Target, an MmcQ/YjbR family DNA-binding protein from Pseudonocardia: MAVIEDVRPLGAGLERSYQVYVRGRLKFRVKQIVYVAFSLDESVMGFAFPKEERAALVASEPHKFQMPSASDMRFNWVHADLAALDPTEARELVVDAWRMVVPKKLCRAYNLTHPNGPG

Starting binder, a nanobody: QVQLVESGGGLVQAGGSLRLSCAASGIIFDLFSMGWYRQAPGKERELVAGIAIHSGRTYYADSVKGRFTISRDNAKNTVYLQMNSLKPEDTAVYYCAAFEAGDNSQTYWGQGTQVTVSS

Modelled complex:
Amino acid sequence: MAVIEDVRPLGAGLERSYQVYVRGRLKFRVKQIVYVAFSLDESVMGFAFPKEERAALVASEPHKFQMPSASDMRFNWVHADLAALDPTEARELVVDAWRMVVPKKLCRAYNLTHPNGPG
Amino acid sequence: QVQLVESGGGLVQAGGSLRLSCAASGIIFDLFSMGWYRQAPGKERELVAGIAIHSGRTYYADSVKGRFTISRDNAKNTVYLQMNSLKPEDTAVYYCAAFEAGDNSQTYWGQGTQVTVSS
Repeated sequence: MAVIEDVRPLGAGLERSYQVYVRGRLKFRVKQIVYVAFSLDESVMGFAFPKEERAALVASEPHKFQMPSASDMRFNWVHADLAALDPTEARELVVDAWRMVVPKKLCRAYNLTHPNGPG
Repeated sequence: QVQLVESGGGLVQAGGSLRLSCAASGIIFDLFSMGWYRQAPGKERELVAGIAIHSGRTYYADSVKGRFTISRDNAKNTVYLQMNSLKPEDTAVYYCAAFEAGDNSQTYWGQGTQVTVSS
């Protein structure tokens, strides 16, 4: 069972990543791109994920993942219920979302220093 | 130069099994997510199964969930699709795809392998 504190350190620790609050909601950004965002009650994590593939992710594990709101359907975005995830699982989703918004060189550097993932 | 070469297609009776392989060259496997797509005559290409870039999370279209399994062998730079309990509606050209990590990602496609399921 994951909580926001299991992933919060990644929002500032990943290369080029920083945290911001927008209307009380925590977001992780690289440049101007939000790649992770949390609901106000911190129970739901939105994260970058290819929009062409998210229906299959949701179908594979519908107790963990949900489609985004109608207004967000045009973006590479999907939701997870944090309580349905293991902490390791939640960290992996955050790092994969971050990989979508940084250059390959940074992804390669991360993989070399984290051969078994974020832990 | 990235190259993807599919193999393992063929003619099989309904209820049978096939195993597709996609040999990849010119890529660092842990910087690519991989997927199998299929296209039947007169239909749009659709995702069948995907495997995430680093975490190895797999996901499946509803129509194949429970029957197909995607896997990867990083040592051999090969992705597999085990197809069990095949149905005539699974008849299609199956394509391997590789999706590069990063903010300027590219997608690479194989030439496809025909799968024909007879009743």

Residues are numbered sequentially along each chain, not by an antibody scheme. The nanobody's CDR2 and nearby framework meet a largely acidic and hydrophobic patch around target F49, E53, E61 and E89. CDR1 and CDR3 reach a more basic stretch, from target R99 to N111. Every structure and binding outcome here is computed, not measured.

## Step 1: F99Y

Binder F99, in CDR3, only grazes target E53. The F99Y variant is predicted to keep about the same affinity. Tyrosine brushes target M100 instead, and its hydroxyl seems to find no useful partner. The starting sequence remains the working design.

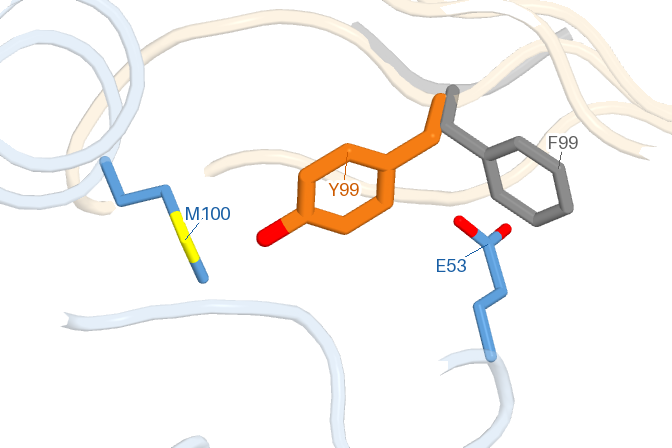
F99Y beside target E53 and M100, with the old side chain gray, the new one orange and target residues blue. Here and below, any dashes link polar atoms that lie close in one sampled model; a bond that most other predictions lack is treated as absent in the text.

## Step 2: Y59L

In CDR2, binder Y59 rests against target F49, E53, A56 and L57 and hydrogen bonds to E53. The modelled interaction suffers with Y59L. Leucine makes only glancing contacts, and binder Y60 and K65 lose hydrogen bonds to target S60 and A59, respectively. A shorter, nonpolar side chain probably cannot support this patch, and Y59 stays.

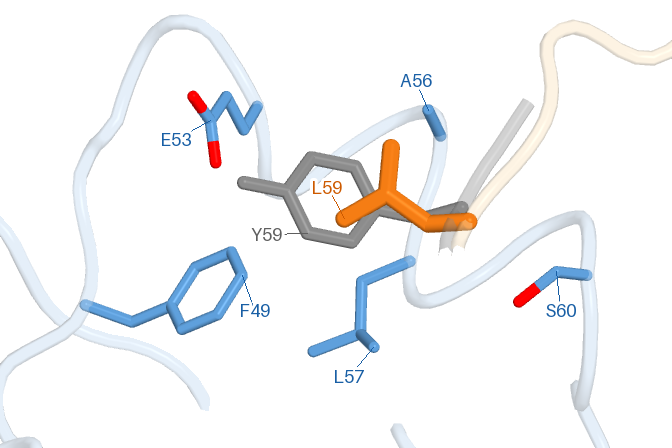
Y59L with target F49, E53, A56, L57 and S60.

## Step 3: Y59F

This replacement keeps the ring that lies against target F49, A56 and L57 but removes the hydroxyl. What Y59F produces is weaker predicted binding, so it is dropped. The variant cannot be placed reliably, but the result suggests that tyrosine's hydrogen bond to target E53 matters as well as its bulk.

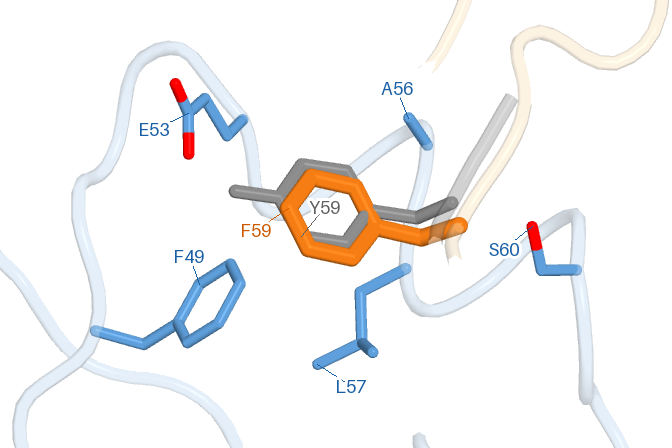
Y59F with target F49, E53, A56, L57 and S60.

## Step 4: T58I/D103E

Binder T58, in CDR2, skims target S60. Binder D103, in CDR3, lies along target V101, V102 and P103, with a backbone-to-backbone hydrogen bond to V102. The variant loses a great deal of predicted affinity and is set aside. Its position on the target is uncertain, and either replacement could be responsible.

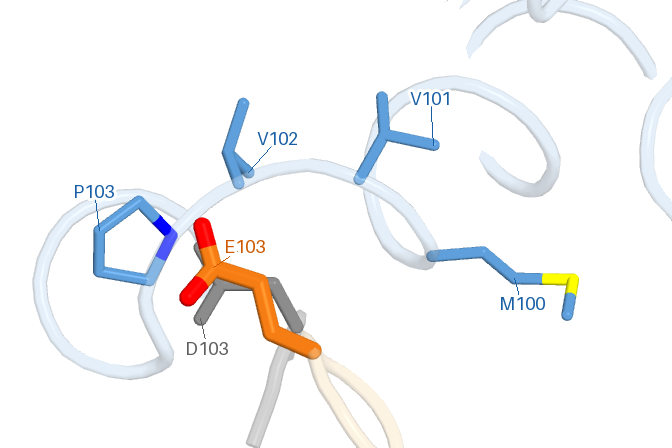
D103E with target M100, V101, V102 and P103.

## Step 5: I28L/Y59L

Binder I28, in CDR1, lightly touches target R108, while Y59 sits among target F49, E53, A56 and L57. The computed interaction suffers badly, and no dependable binding geometry emerges. Y59L alone was less damaging, so I28L may add to the harm, though its slight original contact does not explain how. Neither is kept.

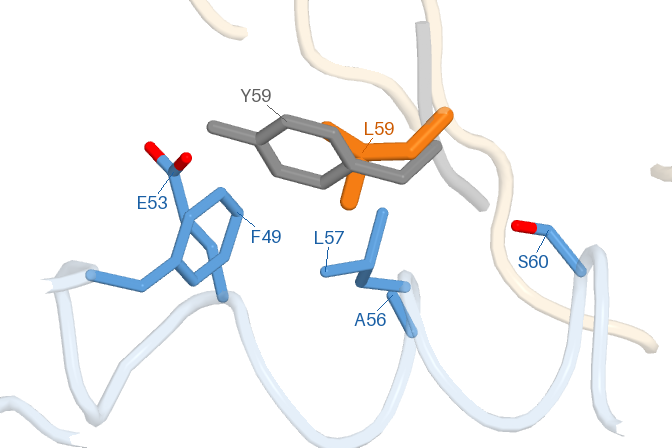
Y59L with target F49, E53, A56, L57 and S60.

## Step 6: H54R/A101S/D103E

Binder H54, in CDR2, leans on target R99 and N111. In CDR3, A101 meets target C107, and D103 follows target V101 to P103. The result is far weaker predicted binding, with no trustworthy placement, and the working design stands. D103E also featured in step 4, which makes it a suspect, but the replacements cannot be separated.

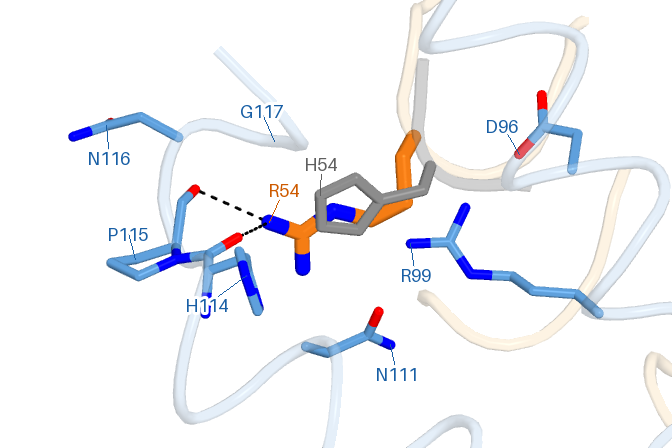
H54R with target residues including D96, R99, N111, H114 and P115.

## Step 7: F99H

Binder F99 still has only its faint contact with target E53. The F99H variant gains substantially in predicted affinity. Histidine forms a hydrogen bond to E53, probably because its smaller ring puts a donor where the carboxylate can reach it, which tyrosine did not manage. F99H joins the working design.

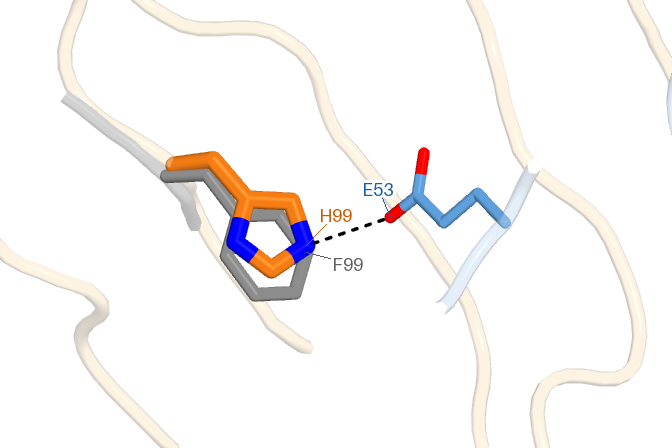
F99H with target E53.

## Step 8: E100K/G102P

In CDR3, binder E100 forms a salt bridge with target K104, and the backbone of G102 hydrogen bonds to that of target R99. The predicted interaction suffers severely, and the pair is discarded. With no reliable structure, chemistry offers two possible reasons: lysine would face a like charge, and proline restricts the backbone and has no amide hydrogen to donate.

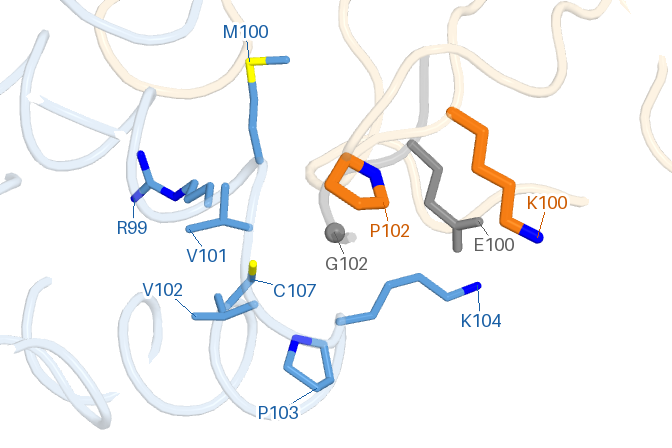
G102P and E100K with the target's R99 to K104 stretch and C107.

## Step 9: I28V/D30M/D103L

In CDR1, binder I28 now rests on target R108, and the backbone of D30 hydrogen bonds to target N111. Binder D103 lines target V101 to P103. These replacements produce much weaker modelled binding and are not kept.

V28 loses steady contact and M30 only grazes N111. L103 retains the backbone bond to target V102 but lies against V101 alone. Binder H54 gains a hydrogen bond to N111, while binder I53 leaves target R99. The loss may be spread across all three loops.

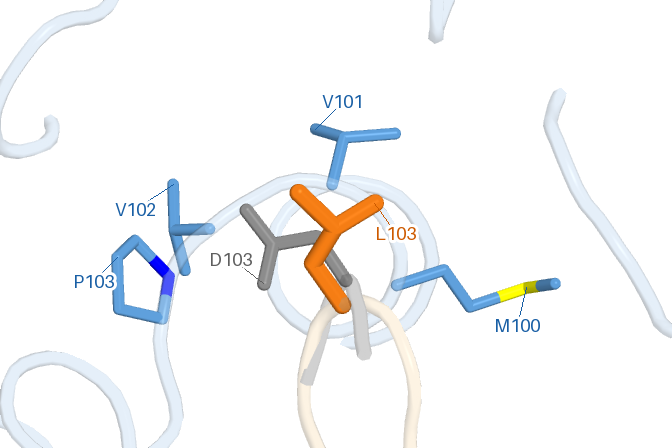
D103L with target M100, V101, V102 and P103.

## Step 10: S33T/H54R

Binder S33, in CDR1, has no lasting target contact, and H54 sits against target R99, N111 and P115. The variant gains predicted affinity and becomes the working design.

T33 hydrogen bonds to target E53. R54 hydrogen bonds to target N111 and the backbone of H114 and P115, which may offset the like charge of nearby target R99. CDR1 also rearranges: binder D30 trades its N111 bond for a salt bridge with target R108, and F32 settles against target P50 and D96, while I28 leaves R108 and L31 leaves target C107. Neither replacement can take sole credit, but arginine at 54 is evidently workable despite step 6.

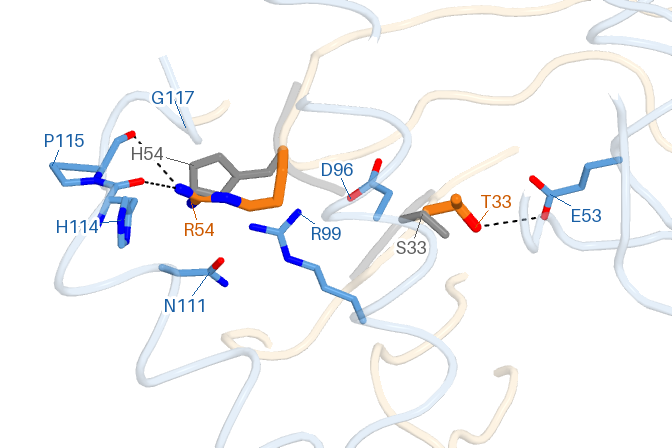
H54R and S33T with target residues including E53, R99, N111, H114 and P115.

## Step 11: R57K

Binder R57, in CDR2, forms salt bridges with target E61 and E89 and lies against target F65, close to target K64. The computed interaction suffers greatly with R57K, so arginine stays. Lysine makes the same contacts, leaving the drop unexplained, though arginine's broad, flat tip may span the acids better.

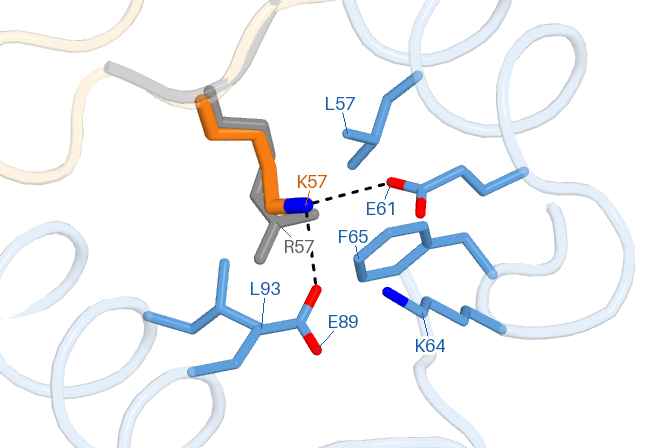
R57K with target residues including E61, K64, F65 and E89.

## Step 12: M34T/H99L/A101I

Binder M34, in CDR1, has no steady target contact, and by now neither does H99. Binder A101 touches target C107. The outcome is far weaker predicted binding, and the working design is unchanged.

T34 stays out of contact, L99 skims target E53, and I101 meets target R99 instead. Binder L31 regains C107, but D30 loses its salt bridge and F32 leaves target P50 and D96. Together the replacements seem to undo the CDR1 arrangement from step 10.

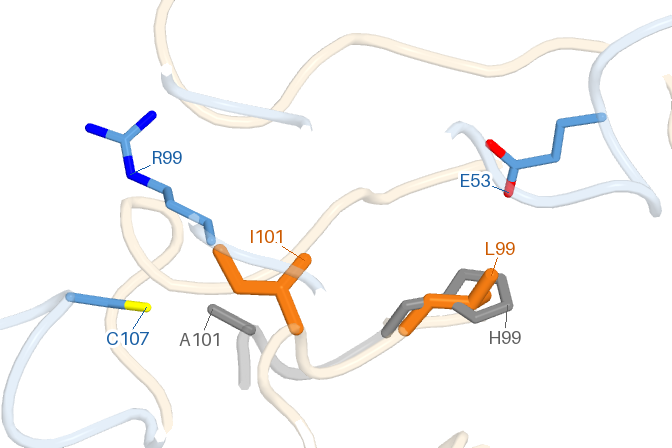
A101I and H99L with target E53, R99 and C107.

## Step 13: F32L/R54G/D103S

Binder F32 nestles among target P50, D96, R99 and M100. Binder R54 bonds to target N111, H114 and P115, and D103 runs along target V101 to P103. This variant loses much of its predicted affinity and is dropped.

L32 has no stable contact, G54 only brushes target D96 and R99, and S103 keeps the backbone bond but less packing. The bond to target E53 passes from binder T33 to Y37. New contacts from binder L31 and I53 apparently cannot make up for what the larger side chains supplied.

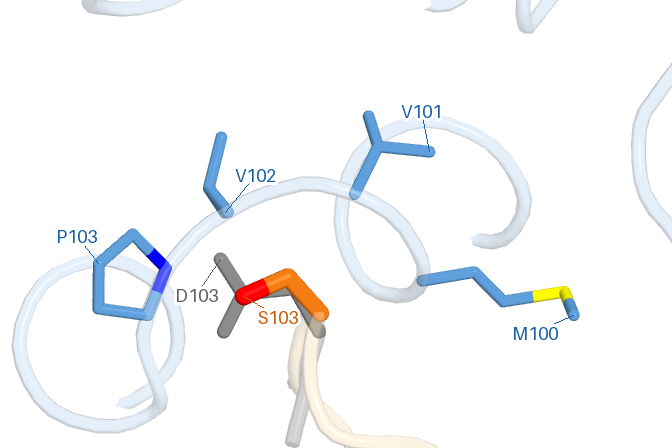
D103S with target M100, V101, V102 and P103.

## Step 14: D30L/S55K/G102I

Binder D30 touches target K104 and pairs with R108, S55 in CDR2 rests against target E92, and G102 bonds backbone to backbone with target R99. The modelled interaction suffers heavily, and nothing is carried forward. The variant's placement is unreliable. Losing the salt bridge or crowding the glycine's position could each contribute.

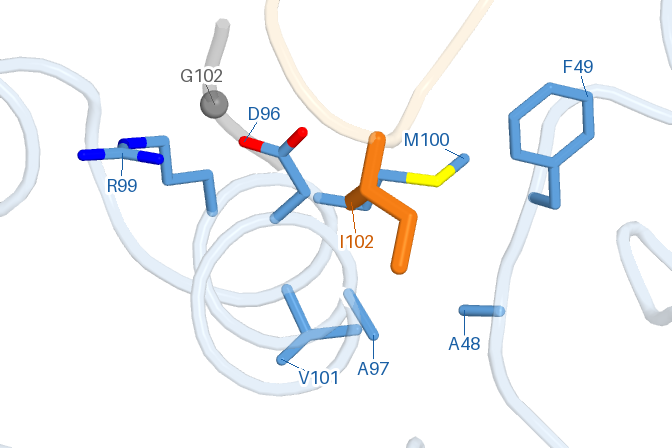
G102I laid onto the earlier design's pose, with target residues including F49, D96, R99 and M100.

## Step 15: S55D

Binder S55 is a small, neutral neighbor of target E92. What S55D produces is much weaker predicted binding. Aspartate sits close to both target E92 and D96, so repulsion is the likely cause. Binder F29 gains a backbone bond to target N111, but F32 loses target R99 and R54 loses its bond to target H114. Serine stays.

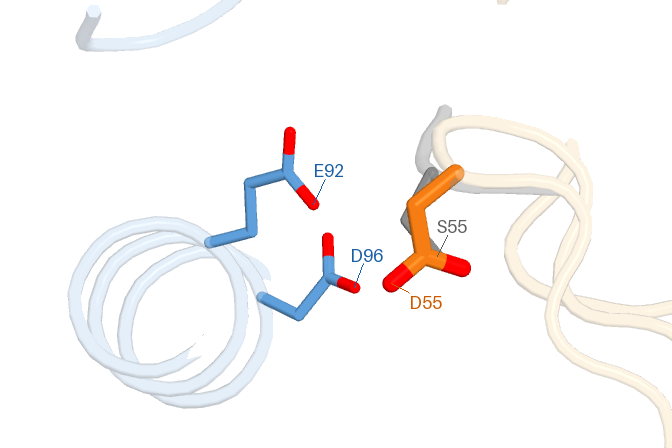
S55D with target E92 and D96.

## Step 16: I28T/A52L/H99K

Binder I28 and H99 have no steady target contacts, and A52, in CDR2, just reaches target D96. The variant gains predicted affinity, and all three replacements are kept.

The backbone of T28 hydrogen bonds to target R108, L52 lies against target F49, and K99 meets target P50. Binder D30 gains a hydrogen bond to target N111, D62 touches target A59, and Y37 takes over from T33 in bonding to target E53. Leucine plausibly adds hydrophobic contact that alanine could not reach, but its share of the gain is unknown.

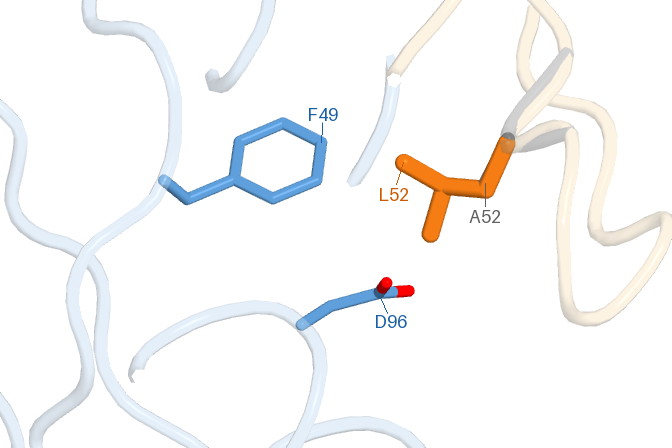
A52L with target F49 and D96.

## The final design

The best design carries I28T/S33T/A52L/H54R/F99K. Its interface is modelled with confidence, and it is predicted to bind far better than the start.

Final sequence: QVQLVESGGGLVQAGGSLRLSCAASGITFDLFTMGWYRQAPGKERELVAGILIRSGRTYYADSVKGRFTISRDNAKNTVYLQMNSLKPEDTAVYYCAAKEAGDNSQTYWGQGTQVTVSS

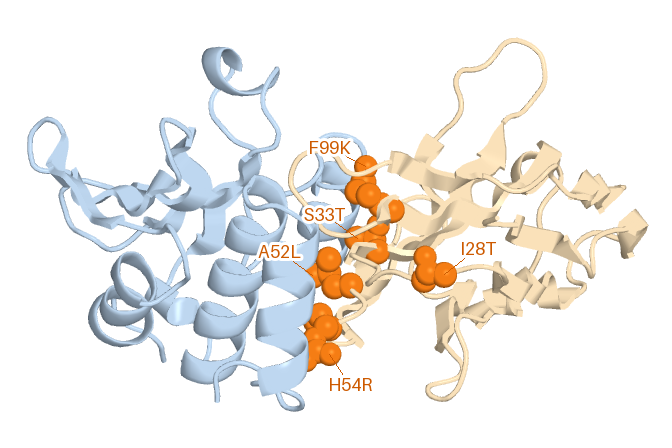
The final complex, with the target pale blue, the binder pale orange and side chains that differ from the start as orange spheres.

## What this target wants

The predictions most clearly favor tyrosine at binder 59, covering the patch around target F49 and bonding to E53, and arginine at 57, between target E61 and E89. Even phenylalanine and lysine, respectively, fall short. They also favor avoiding an acid at binder 55, next to target E92 and D96, where serine serves. At binder 99, histidine does better than phenylalanine or tyrosine, and lysine works in combination.

Evidence from combined replacements is less certain. It favors an aromatic at binder 32 against target P50 and M100, leucine at 52 against target F49, and arginine at 54 reaching target N111, H114 and P115. Along the basic stretch, the predictions favor keeping acids at binder 30 and 100 for target R108 and K104. They also favor leaving A101, G102 and D103 alone, so that CDR3 can pair its backbone with target R99 and V102.